# Sequence Edits to a Minibinder Against a CGNR Zinc Finger Protein

The target is the zinc finger CGNR domain-containing protein from Actinomycetes.

Target sequence: MSFAFVSGDLALDFLGTLKWRDGDQEELLSSPRDLASWALQAGVMTEPPRLSAAQFTALVELRESVYRLVKGTLAGSGWPEEDLRRVNSYADAPAPSFTLTDTGVRRHGTARSLGGEIARAAAELLSRRDELVIRECGRDDCTRIFIDRSRTGNRRWCDMEECGNRIKAAQYRARRRAQ

Starting binder sequence: MKEEELIKELRRQGKSISKIQDEAAGGKVSEIGKLFKDFANSVRSAKEAKELLKEILEKIKKSDEDEELKEHGFINLDVLFAKVKKFEKEKRRQ

Computed backbone of the complex, before any changes:
């Protein structure tokens, strides 16, 4: 199992853990272990947090609340009050603890501090939407959302290798067959 | 990222993981922690890192250490694999 960190934002990367949302969905967070692994790979923590089944379920619900808030923002619609309340509840959580060691900074925390980091990233993203170019992937079946920080300001795909190049390769093959 | 930079980071992180693994074992030397320490001391290339990490995966599966220590080991191993995979992906694009 492989997480992609291509969205340019912690909260958006978290949304990407559910792939192909409009089709045959692929849930990358099948267990508390998967979420603990994500937290380390994302750089939120350096030690696996302990996650109960209930805490895991709640954090997956947070992911979906953030997704609905971002989609509402892109569509110009309102934010469901329950989703906003869930994000604000987590955003009040303490940050992970930091310990400087001879091998670097160790970060550790709880399910709440993990949710807090995600919720704070989401709040910052949503509060600054007019300063950012937030896009959905240009590939029809991909539902990943990313921040376009490209030099030209016209990045269309969440990941060139998985989405951009596959479209270009398919178009090239179709043109050659039509000849 | 240059391969030299990847190797330095893998070494640093392998040593950090070894310490965390020992602490999770109550301060005792963890069998799984030793695997990450040995990895950190021996890795010299991205290809070698990938091979060593696959060997560590199989050793964790067979370990008699308690389930929580094995769980930590699998999670930490995933982090190292992800770094190597990211380097390989970026190398293909250049």
């Amino acid at each position: 199992m492989s997480f992609a960190f291509v969205s340019g934002d912690l909260a958006l990367d978290f949304l990407g853990t559910l792939k192909w949302r409009d089709g045959d969905q692929e849930e990358l967070l099948s267990s508390p272990r998967d979420l603990a692994s994500w937290a380390l790979q994302a750089g939120v923590m350096t030690e696996p947090p302990r996650l109960s089944a209930a805490q895991f379920t709640a954090l997956v619900e947070l992911r979906e609340s953030v997704y609905r808030l971002v989609k509402g923002t892109l569509a110009g619609s309102g934010w469901p009050e329950e989703d906003l309340r869930r994000v604000n509840s987590y955003a009040d959580a303490p940050a992970p603890s930091f310990t400087l060691t001879d091998t670097g900074v160790r970060r550790h925390g709880t399910a709440r501090s993990l949710g807090g980091e995600i919720a704070r990233a989401a709040a910052e993203l949503l509060s600054r939407r007019d300063e950012l170019v937030i896009r959905e992937c240009g590939r029809d079946d991909c539902t990943r959302i990313f921040i376009d920080r490209s030099r030209t300001g016209n990045r269309r795909w969440c990941d060139m290798e998985e989405c951009g190049n596959r479209i270009k390769a398919a178009q090239y093959r179709a043109r050659r067959r039509a000849q | 990222m240059k391969e030299e930079e990847l190797i330095k980071e893998l070494r640093r992180q392998g040593k950090s993981i070894s310490k965390i693994q020992d602490e999770a074992a109550g301060g005792k030397v963890s069998e799984i922690g030793k695997l990450f320490k040995d990895f950190a001391n021996s890795v010299r290339s991205a290809k070698e890192a990938k091979e060593l990490l696959k060997e560590i995966l199989e050793k964790i599966k067979k370990s008699d250490e308690d389930e929580e220590l094995k769980e930590h080991g699998f999670i930490n191993l995933d982090v190292l694999f992800a770094k190597v995979k990211k380097f390989e992906k970026e190398k293909r694009r250049q």

Every structure and every binding outcome described here is a computational prediction; none has been measured in the laboratory.

## 1. Arg44Glu

The first round replaces Arg44, in a loop of the binder, with glutamate. The Arg44Glu variant's affinity for the target is estimated to be lower than that of the baseline, which stays as it was. In the baseline model Arg44 has no steady contact with the target, and with Glu44 the model no longer gives a trustworthy placement of the binder. The contacts therefore do not explain the loss. The edit does reverse a charge, but how that would matter at a residue away from the interface is unclear.

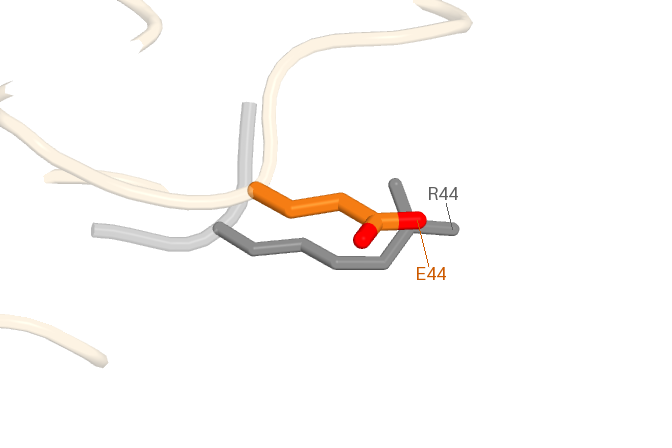
Close-up of Arg44Glu, with the old side chain in gray and the new one in orange; target residues would be blue, but none is close enough to be drawn. Throughout, dashed lines are the polar contacts of just the one model drawn; the text counts only contacts that most of the models share.

## 2. Phe74Trp

Phe74 lies on helix 4 of the binder, and here it becomes tryptophan. The binder bearing Phe74Trp is predicted to engage the target less tightly than the baseline does, and the edit is not kept. Phe74 rests against target Arg33 in the baseline. The tryptophan model is too uncertain to show what replaces that contact. Since both side chains are aromatic, the extra bulk of tryptophan is the likelier difficulty.

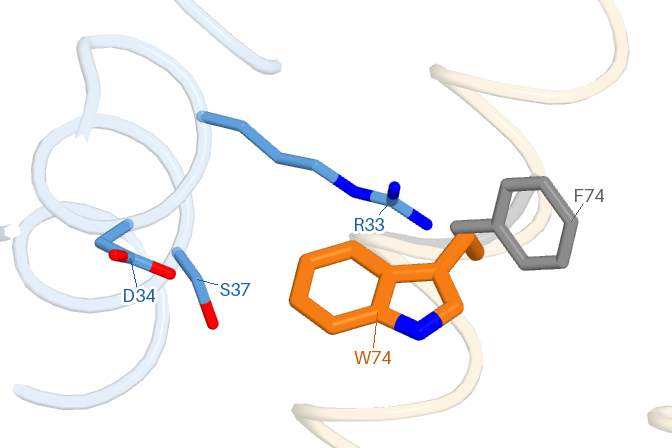
Close-up of Phe74Trp, with target residues Arg33, Asp34 and Ser37.

## 3. Ile20Asp

This round turns Ile20, on helix 1 of the binder, into aspartate. The Ile20Asp variant's predicted binding to the target underperforms the baseline by a wide margin, so Ile20 remains. In the baseline, the isoleucine packs against target Glu47. No reliable pose emerges for the variant, but the chemistry suggests a reason: aspartate brings a negative charge close to a glutamate that is itself negative, and gives up a nonpolar surface.

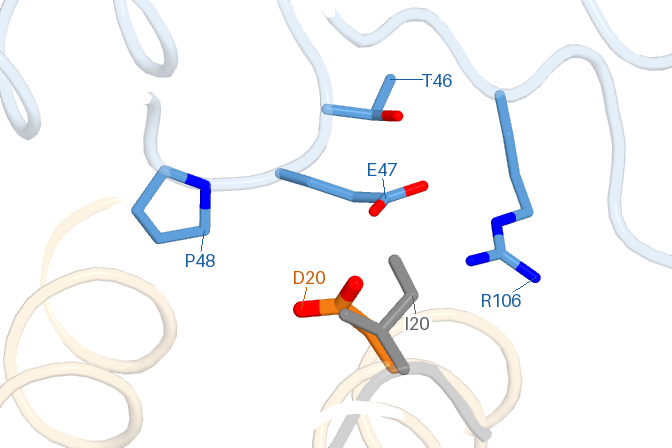
Close-up of Ile20Asp, the variant laid onto the earlier design's pose, with target residues Thr46, Glu47, Pro48 and Arg106.

## 4. Ile20His

The same helix 1 position is edited again, this time from isoleucine to histidine. Binding of this binder to the target, given Ile20His, is predicted to drop sharply, and the baseline does not change. The contact at stake is again the packing of Ile20 on target Glu47, and again the variant's modelled pose cannot be relied on. Histidine carries no negative charge of its own, so repulsion cannot be the whole story at this site. Its polar ring may simply be a poor substitute for a nonpolar side chain.

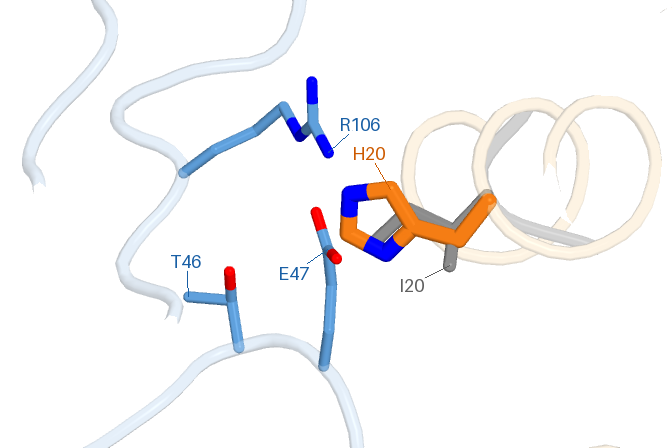
Close-up of Ile20His, with target residues Thr46, Glu47 and Arg106.

## 5. Lys19Glu

Lys19, the neighbor of Ile20 on helix 1, is exchanged for glutamate. The Lys19Glu variant's affinity for the target is estimated to be far lower than that of the baseline, and lysine is retained. Lys19 forms a salt bridge with target Asp102. Glutamate cannot form that pair and would probably repel the aspartate instead, which fits both the size of the predicted loss and the lack of a dependable pose.

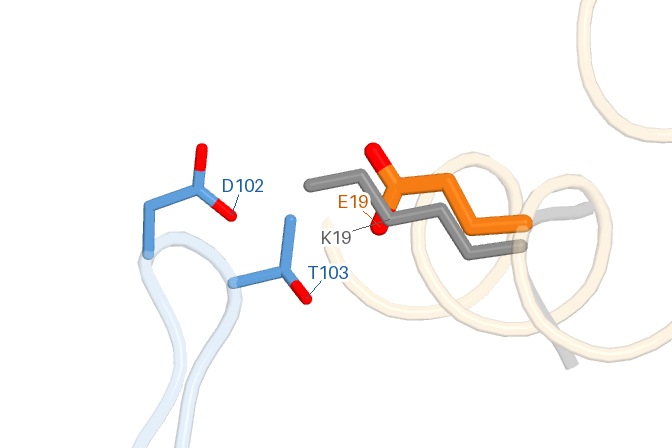
Close-up of Lys19Glu, the variant laid onto the earlier design's pose, with target residues Asp102 and Thr103.

## 6. Ala82Gln

On helix 4, Ala82 is enlarged to glutamine. The binder bearing Ala82Gln is predicted to engage the target much less tightly than the baseline does, and the edit is dropped. Ala82 packs on target Gln41 in the baseline, whereas the variant has no well-defined pose. The small alanine seems to suit a close approach between helix and target, and the longer glutamine probably does not fit there.

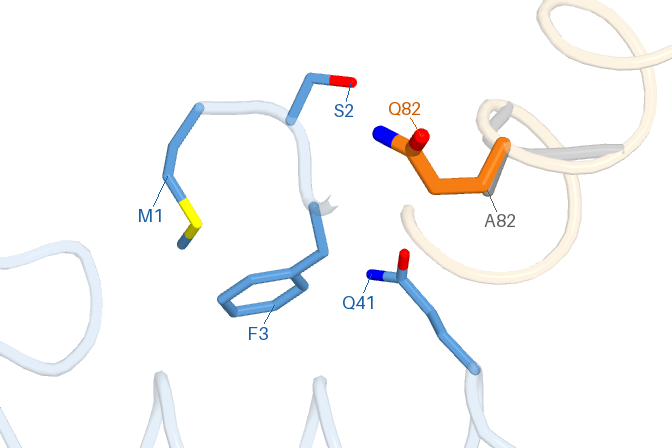
Close-up of Ala82Gln, the variant laid onto the earlier design's pose, with target residues Met1, Ser2, Phe3 and Gln41.

## 7. His72Arg

His72, also on helix 4, is replaced by arginine. The His72Arg variant's predicted binding to the target outperforms the baseline, and Arg72 is carried forward. The local contacts do not account for this. His72 packs on target Pro48, while Arg72 makes only slight contact with it. Elsewhere, binder Ile20 now packs on target Arg106 as well as on Glu47. Arginine's positive charge may be welcome near the negative Glu47 of the target, though the model at this stage shows no salt bridge between them.

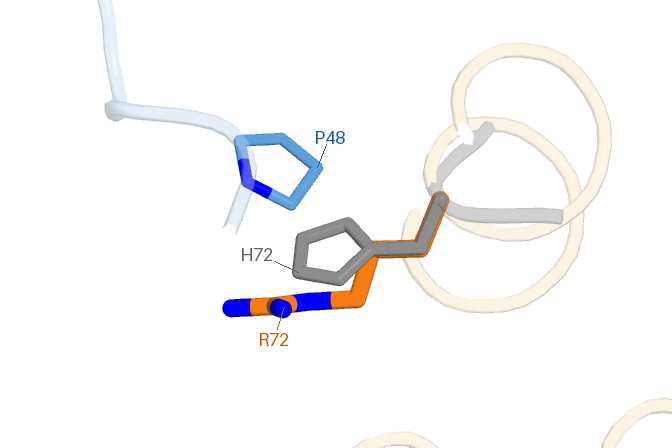
Close-up of His72Arg, with target residue Pro48.

## 8. Asn76Tyr

With Arg72 in place, helix 4 is edited one turn further along, from Asn76 to tyrosine. Binding of this binder to the target, given Asn76Tyr, is predicted to rise by a large margin, and Tyr76 joins the baseline. Asn76 has only marginal contact with target Leu40 and Thr46. Tyr76 packs firmly on Leu40 and Pro48. A large aromatic ring covers these nonpolar target residues in a way that a short polar side chain cannot, which probably explains the gain.

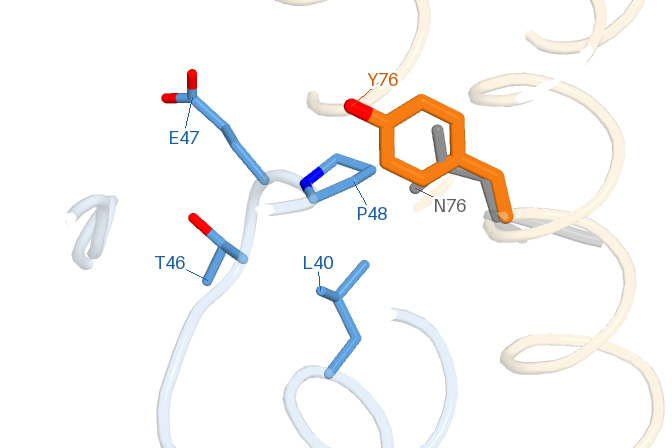
Close-up of Asn76Tyr, with target residues Leu40, Thr46, Glu47 and Pro48.

## 9. Lys15Leu

Attention returns to helix 1, where Lys15 becomes leucine. The Lys15Leu variant's affinity for the target is estimated to be close to that of the baseline, and lysine is kept. Both side chains only graze target Thr103. With so little contact before or after, the loss of a positive charge and the gain of a nonpolar side chain appear to matter little here.

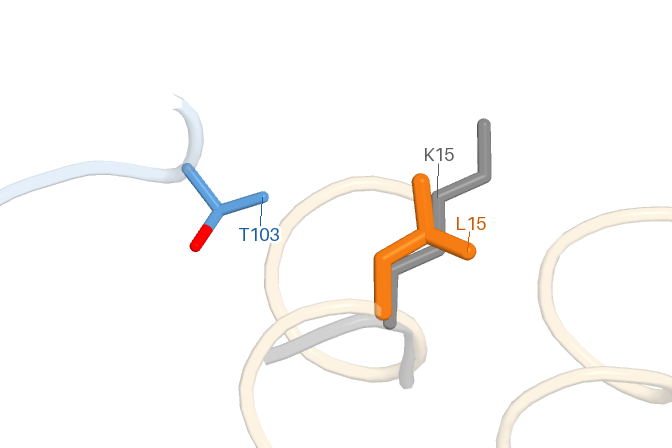
Close-up of Lys15Leu, with target residue Thr103.

## 10. Lys19Arg

Position 19 on helix 1 now changes from lysine to arginine. The binder bearing Lys19Arg is predicted to engage the target about as tightly as the baseline does, so the baseline keeps its lysine. The salt bridge with target Asp102 survives the edit, presumably because both side chains are positively charged. Binder Arg93 also gains a salt bridge with target Glu161, without a visible effect on the predicted outcome.

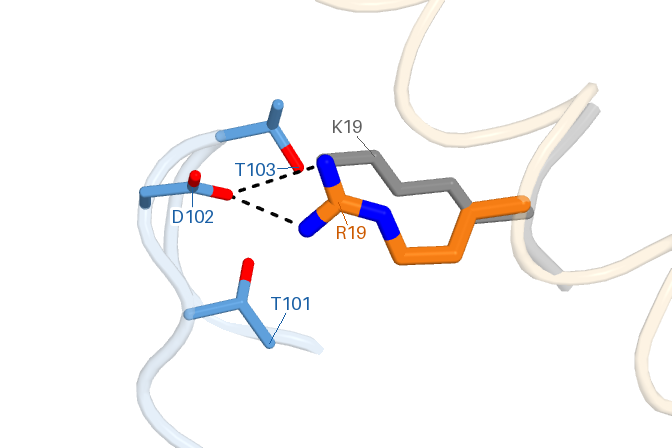
Close-up of Lys19Arg, with target residues Thr101, Asp102 and Thr103.

## 11. Ser16Ala, Lys19Arg, Ile20Ala and Ala24Val

Four helix 1 edits are made together: Ser16Ala, Lys19Arg, Ile20Ala and Ala24Val. The combined variant's predicted binding to the target outperforms the baseline, and all four edits are carried forward. Ala16 still only skims target Thr103, Arg19 keeps the salt bridge with Asp102, and residue 24 has no steady contact in either form. Ala20 still packs on target Glu47 but no longer on Arg106. On helix 4, Arg72 gains a hydrogen bond to the backbone of target Pro48, and Asp78 exchanges its hydrogen bond to Ser37 for a salt bridge with Arg33. These helix 4 changes may contribute, but the gain cannot be assigned to any single edit.

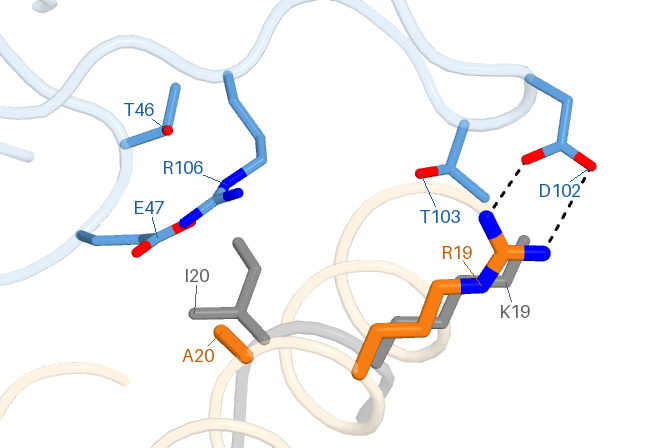
Close-up of Ile20Ala and Lys19Arg, with target residues Thr46, Glu47, Asp102, Thr103 and Arg106.

## 12. Arg12Tyr

Near the start of the helix 1 contact surface, Arg12 is replaced by tyrosine. Binding of this binder to the target, given Arg12Tyr, is predicted to drop, and arginine stays. Arg12 packs on target Thr103 and hydrogen-bonds to its backbone. Tyr12 instead packs on Gly104 and hydrogen-bonds to the backbone of Val105. One set of contacts replaces another of the same kinds, so the contacts alone do not show why the exchange is unfavorable.

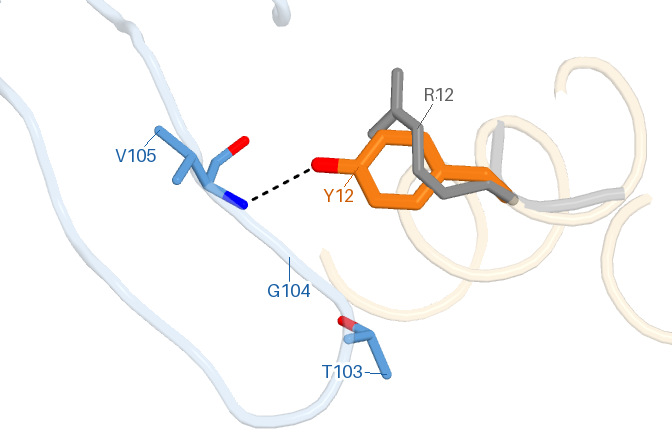
Close-up of Arg12Tyr, with target residues Thr103, Gly104 and Val105.

## 13. Glu68Arg

Glu68, on helix 4, is changed to arginine. The Glu68Arg variant's affinity for the target is estimated to be lower than that of the baseline, and glutamate is retained. Glu68 forms a salt bridge with target Arg50. Arg68 still packs on that residue but sets one positive charge beside another, a likely source of the loss. Two further contacts disappear: the hydrogen bond from Arg72 to the backbone of Pro48, and the salt bridge between Asp78 and target Arg33.

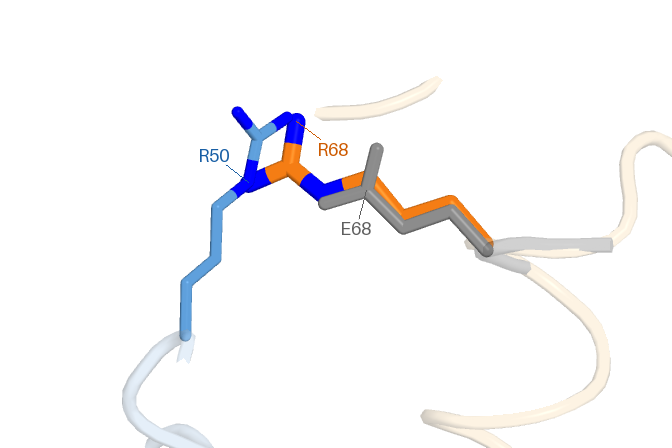
Close-up of Glu68Arg, with target residue Arg50.

## 14. Glu68Lys

The same glutamate is now replaced by lysine. The binder bearing Glu68Lys is predicted to engage the target far less tightly than the baseline does, and it is set aside. The salt bridge with target Arg50 is again what the edit puts at risk, and this time the model finds no convincing pose. As with arginine, a positive charge facing Arg50 is the probable problem.

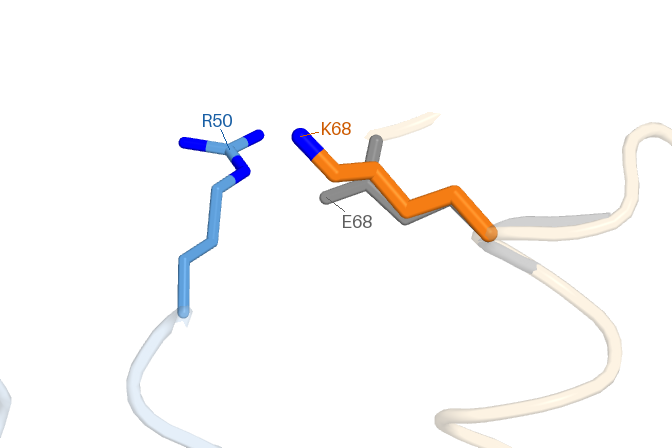
Close-up of Glu68Lys, the variant laid onto the earlier design's pose, with target residue Arg50.

## 15. Arg19Lys

This round returns position 19 on helix 1 from arginine to lysine. The Arg19Lys variant's predicted binding to the target parallels the baseline, which keeps its arginine. Lys19 holds the salt bridge with target Asp102 and also packs on Thr103, while Asp78 goes back from its salt bridge with Arg33 to a hydrogen bond with Ser37. Positive charge again seems to be what counts, and the gain seen with the four combined edits does not appear to depend on Arg19.

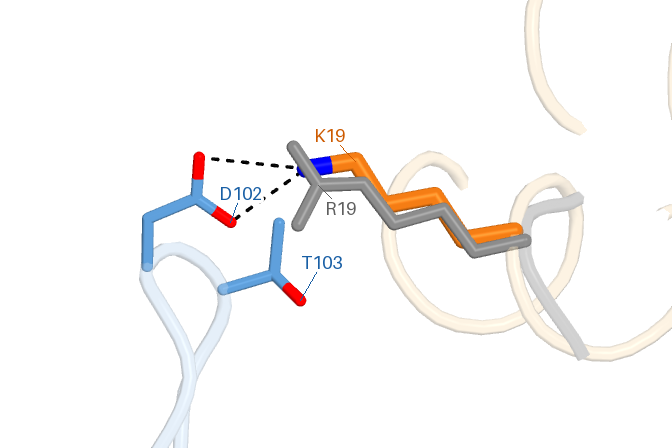
Close-up of Arg19Lys, with target residues Asp102 and Thr103.

## 16. Lys15Thr, Phe74Glu, Ile75Gln and Asp78Ser

Four edits come together: Lys15Thr on helix 1, and Phe74Glu, Ile75Gln and Asp78Ser on helix 4. Binding of this binder to the target, given all four, is predicted to fall steeply, and none is kept. Some contacts are gained: Thr15 packs on target Thr103, Glu74 forms a salt bridge with Arg33, and Ser78 hydrogen-bonds to Gln41. However, Ile75 had packed on Arg33, Ala36, Ser37 and Pro48, and Gln75 keeps only Pro48, adding a hydrogen bond to the backbone of Arg33. Tyr76 also loses Leu40, and Ala82 loses Gln41. The shrinking of nonpolar packing probably outweighs the new polar contacts, although the edits cannot be judged separately.

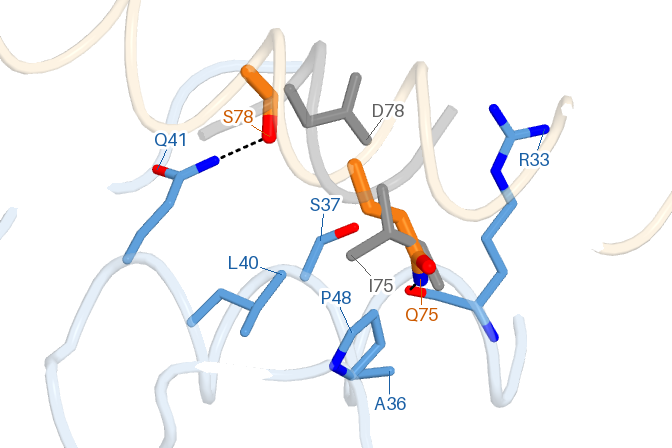
Close-up of Ile75Gln and Asp78Ser, with target residues Arg33, Ala36, Ser37, Leu40, Gln41 and Pro48.

## 17. Arg93Met

Arg93, near the end of helix 4, becomes methionine. The Arg93Met variant's affinity for the target is estimated to be close to that of the baseline, and arginine remains. Arg93 forms salt bridges with target Asp159 and Glu161, and Met93 has no steady contact at all. The interface apparently tolerates this loss, perhaps because binder Lys89 also supplies positive charge to the same acidic patch.

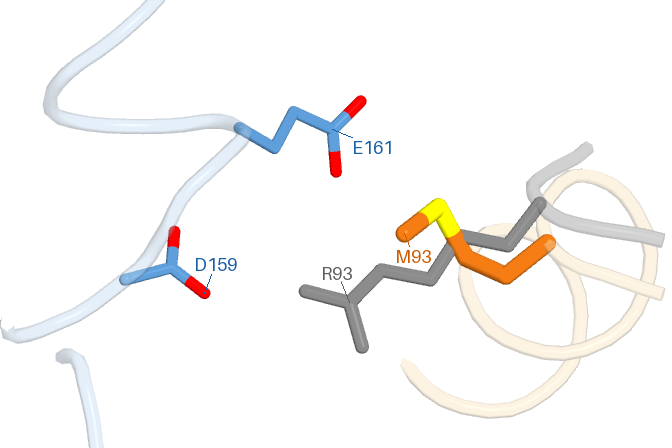
Close-up of Arg93Met, with target residues Asp159 and Glu161.

## 18. Arg93Asn

The same arginine is exchanged for asparagine. The binder bearing Arg93Asn is predicted to engage the target about as tightly as the baseline does, and the baseline is unchanged. Asn93, like Met93, gives up both salt bridges without gaining a steady contact. Binder Glu71 takes over the salt bridge with target Arg33 from Asp78. That a polar and a nonpolar replacement fare alike suggests that the side chain at 93 adds little.

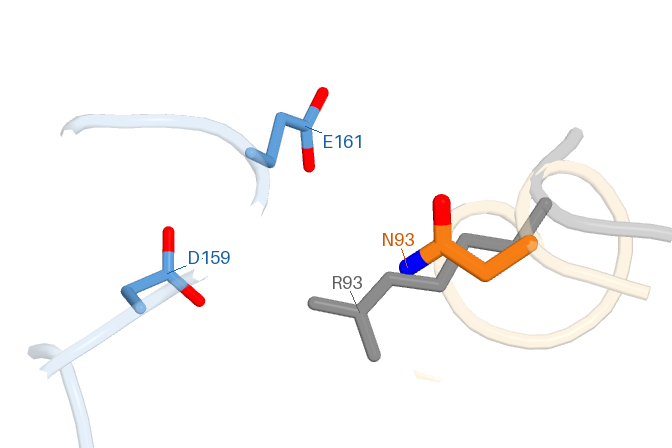
Close-up of Arg93Asn, with target residues Asp159 and Glu161.

## The resulting design

The best design overall is the one formed in round 11. It differs from the start by Ser16Ala, Lys19Arg, Ile20Ala, Ala24Val, His72Arg and Asn76Tyr, and its predicted affinity is far higher than the start's.

Final binder sequence: MKEEELIKELRRQGKAISRAQDEVAGGKVSEIGKLFKDFANSVRSAKEAKELLKEILEKIKKSDEDEELKERGFIYLDVLFAKVKKFEKEKRRQ

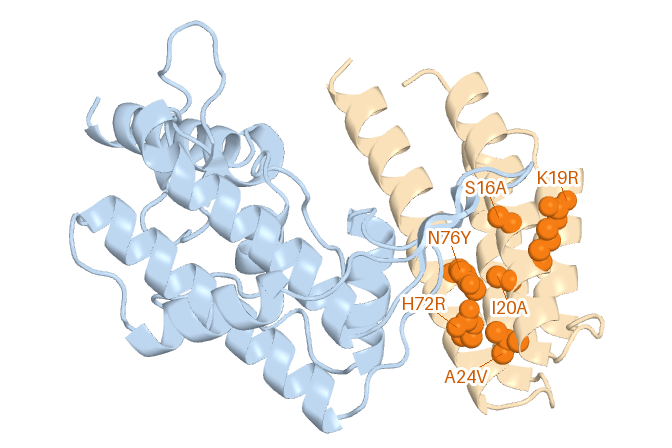
The whole final complex, with the target in pale blue, the binder in pale orange, and the side chains that differ from the start as orange spheres.

## What this target wants from a binder

The predictions favor a helix 4 that presents nonpolar surface to target Arg33, Ala36, Ser37, Leu40 and Pro48. Tyrosine at 76 is the clearest single gain. Phenylalanine at 74 is preferred to tryptophan, and Ile75 makes the broadest packing contact, though its replacement was tried only alongside other edits. Position 82 calls for a small residue such as alanine. Arginine at 72 is favored over histidine, and in the final model it pairs with target Glu47 and hydrogen-bonds to the backbone of Pro48.

Charges should complement the target. Position 19 needs a positive side chain opposite Asp102, and lysine and arginine serve equally well. Position 68 needs a negative one opposite Arg50, where both arginine and lysine are predicted to be harmful. At position 20, beside Glu47, nonpolar residues are favored and aspartate and histidine are best avoided; alanine is acceptable there, at least in combination with its companion edits. Arginine is preferred to tyrosine at 12, and to glutamate at 44, for reasons the contacts leave open.

Positions 15 and 93 appear more permissive: leucine at 15, and methionine or asparagine at 93, leave the predicted affinity about level. A visible salt bridge is therefore no guarantee that a residue matters, and the predictions favor protecting the packing on helix 4 before adding charges at the edge of the interface.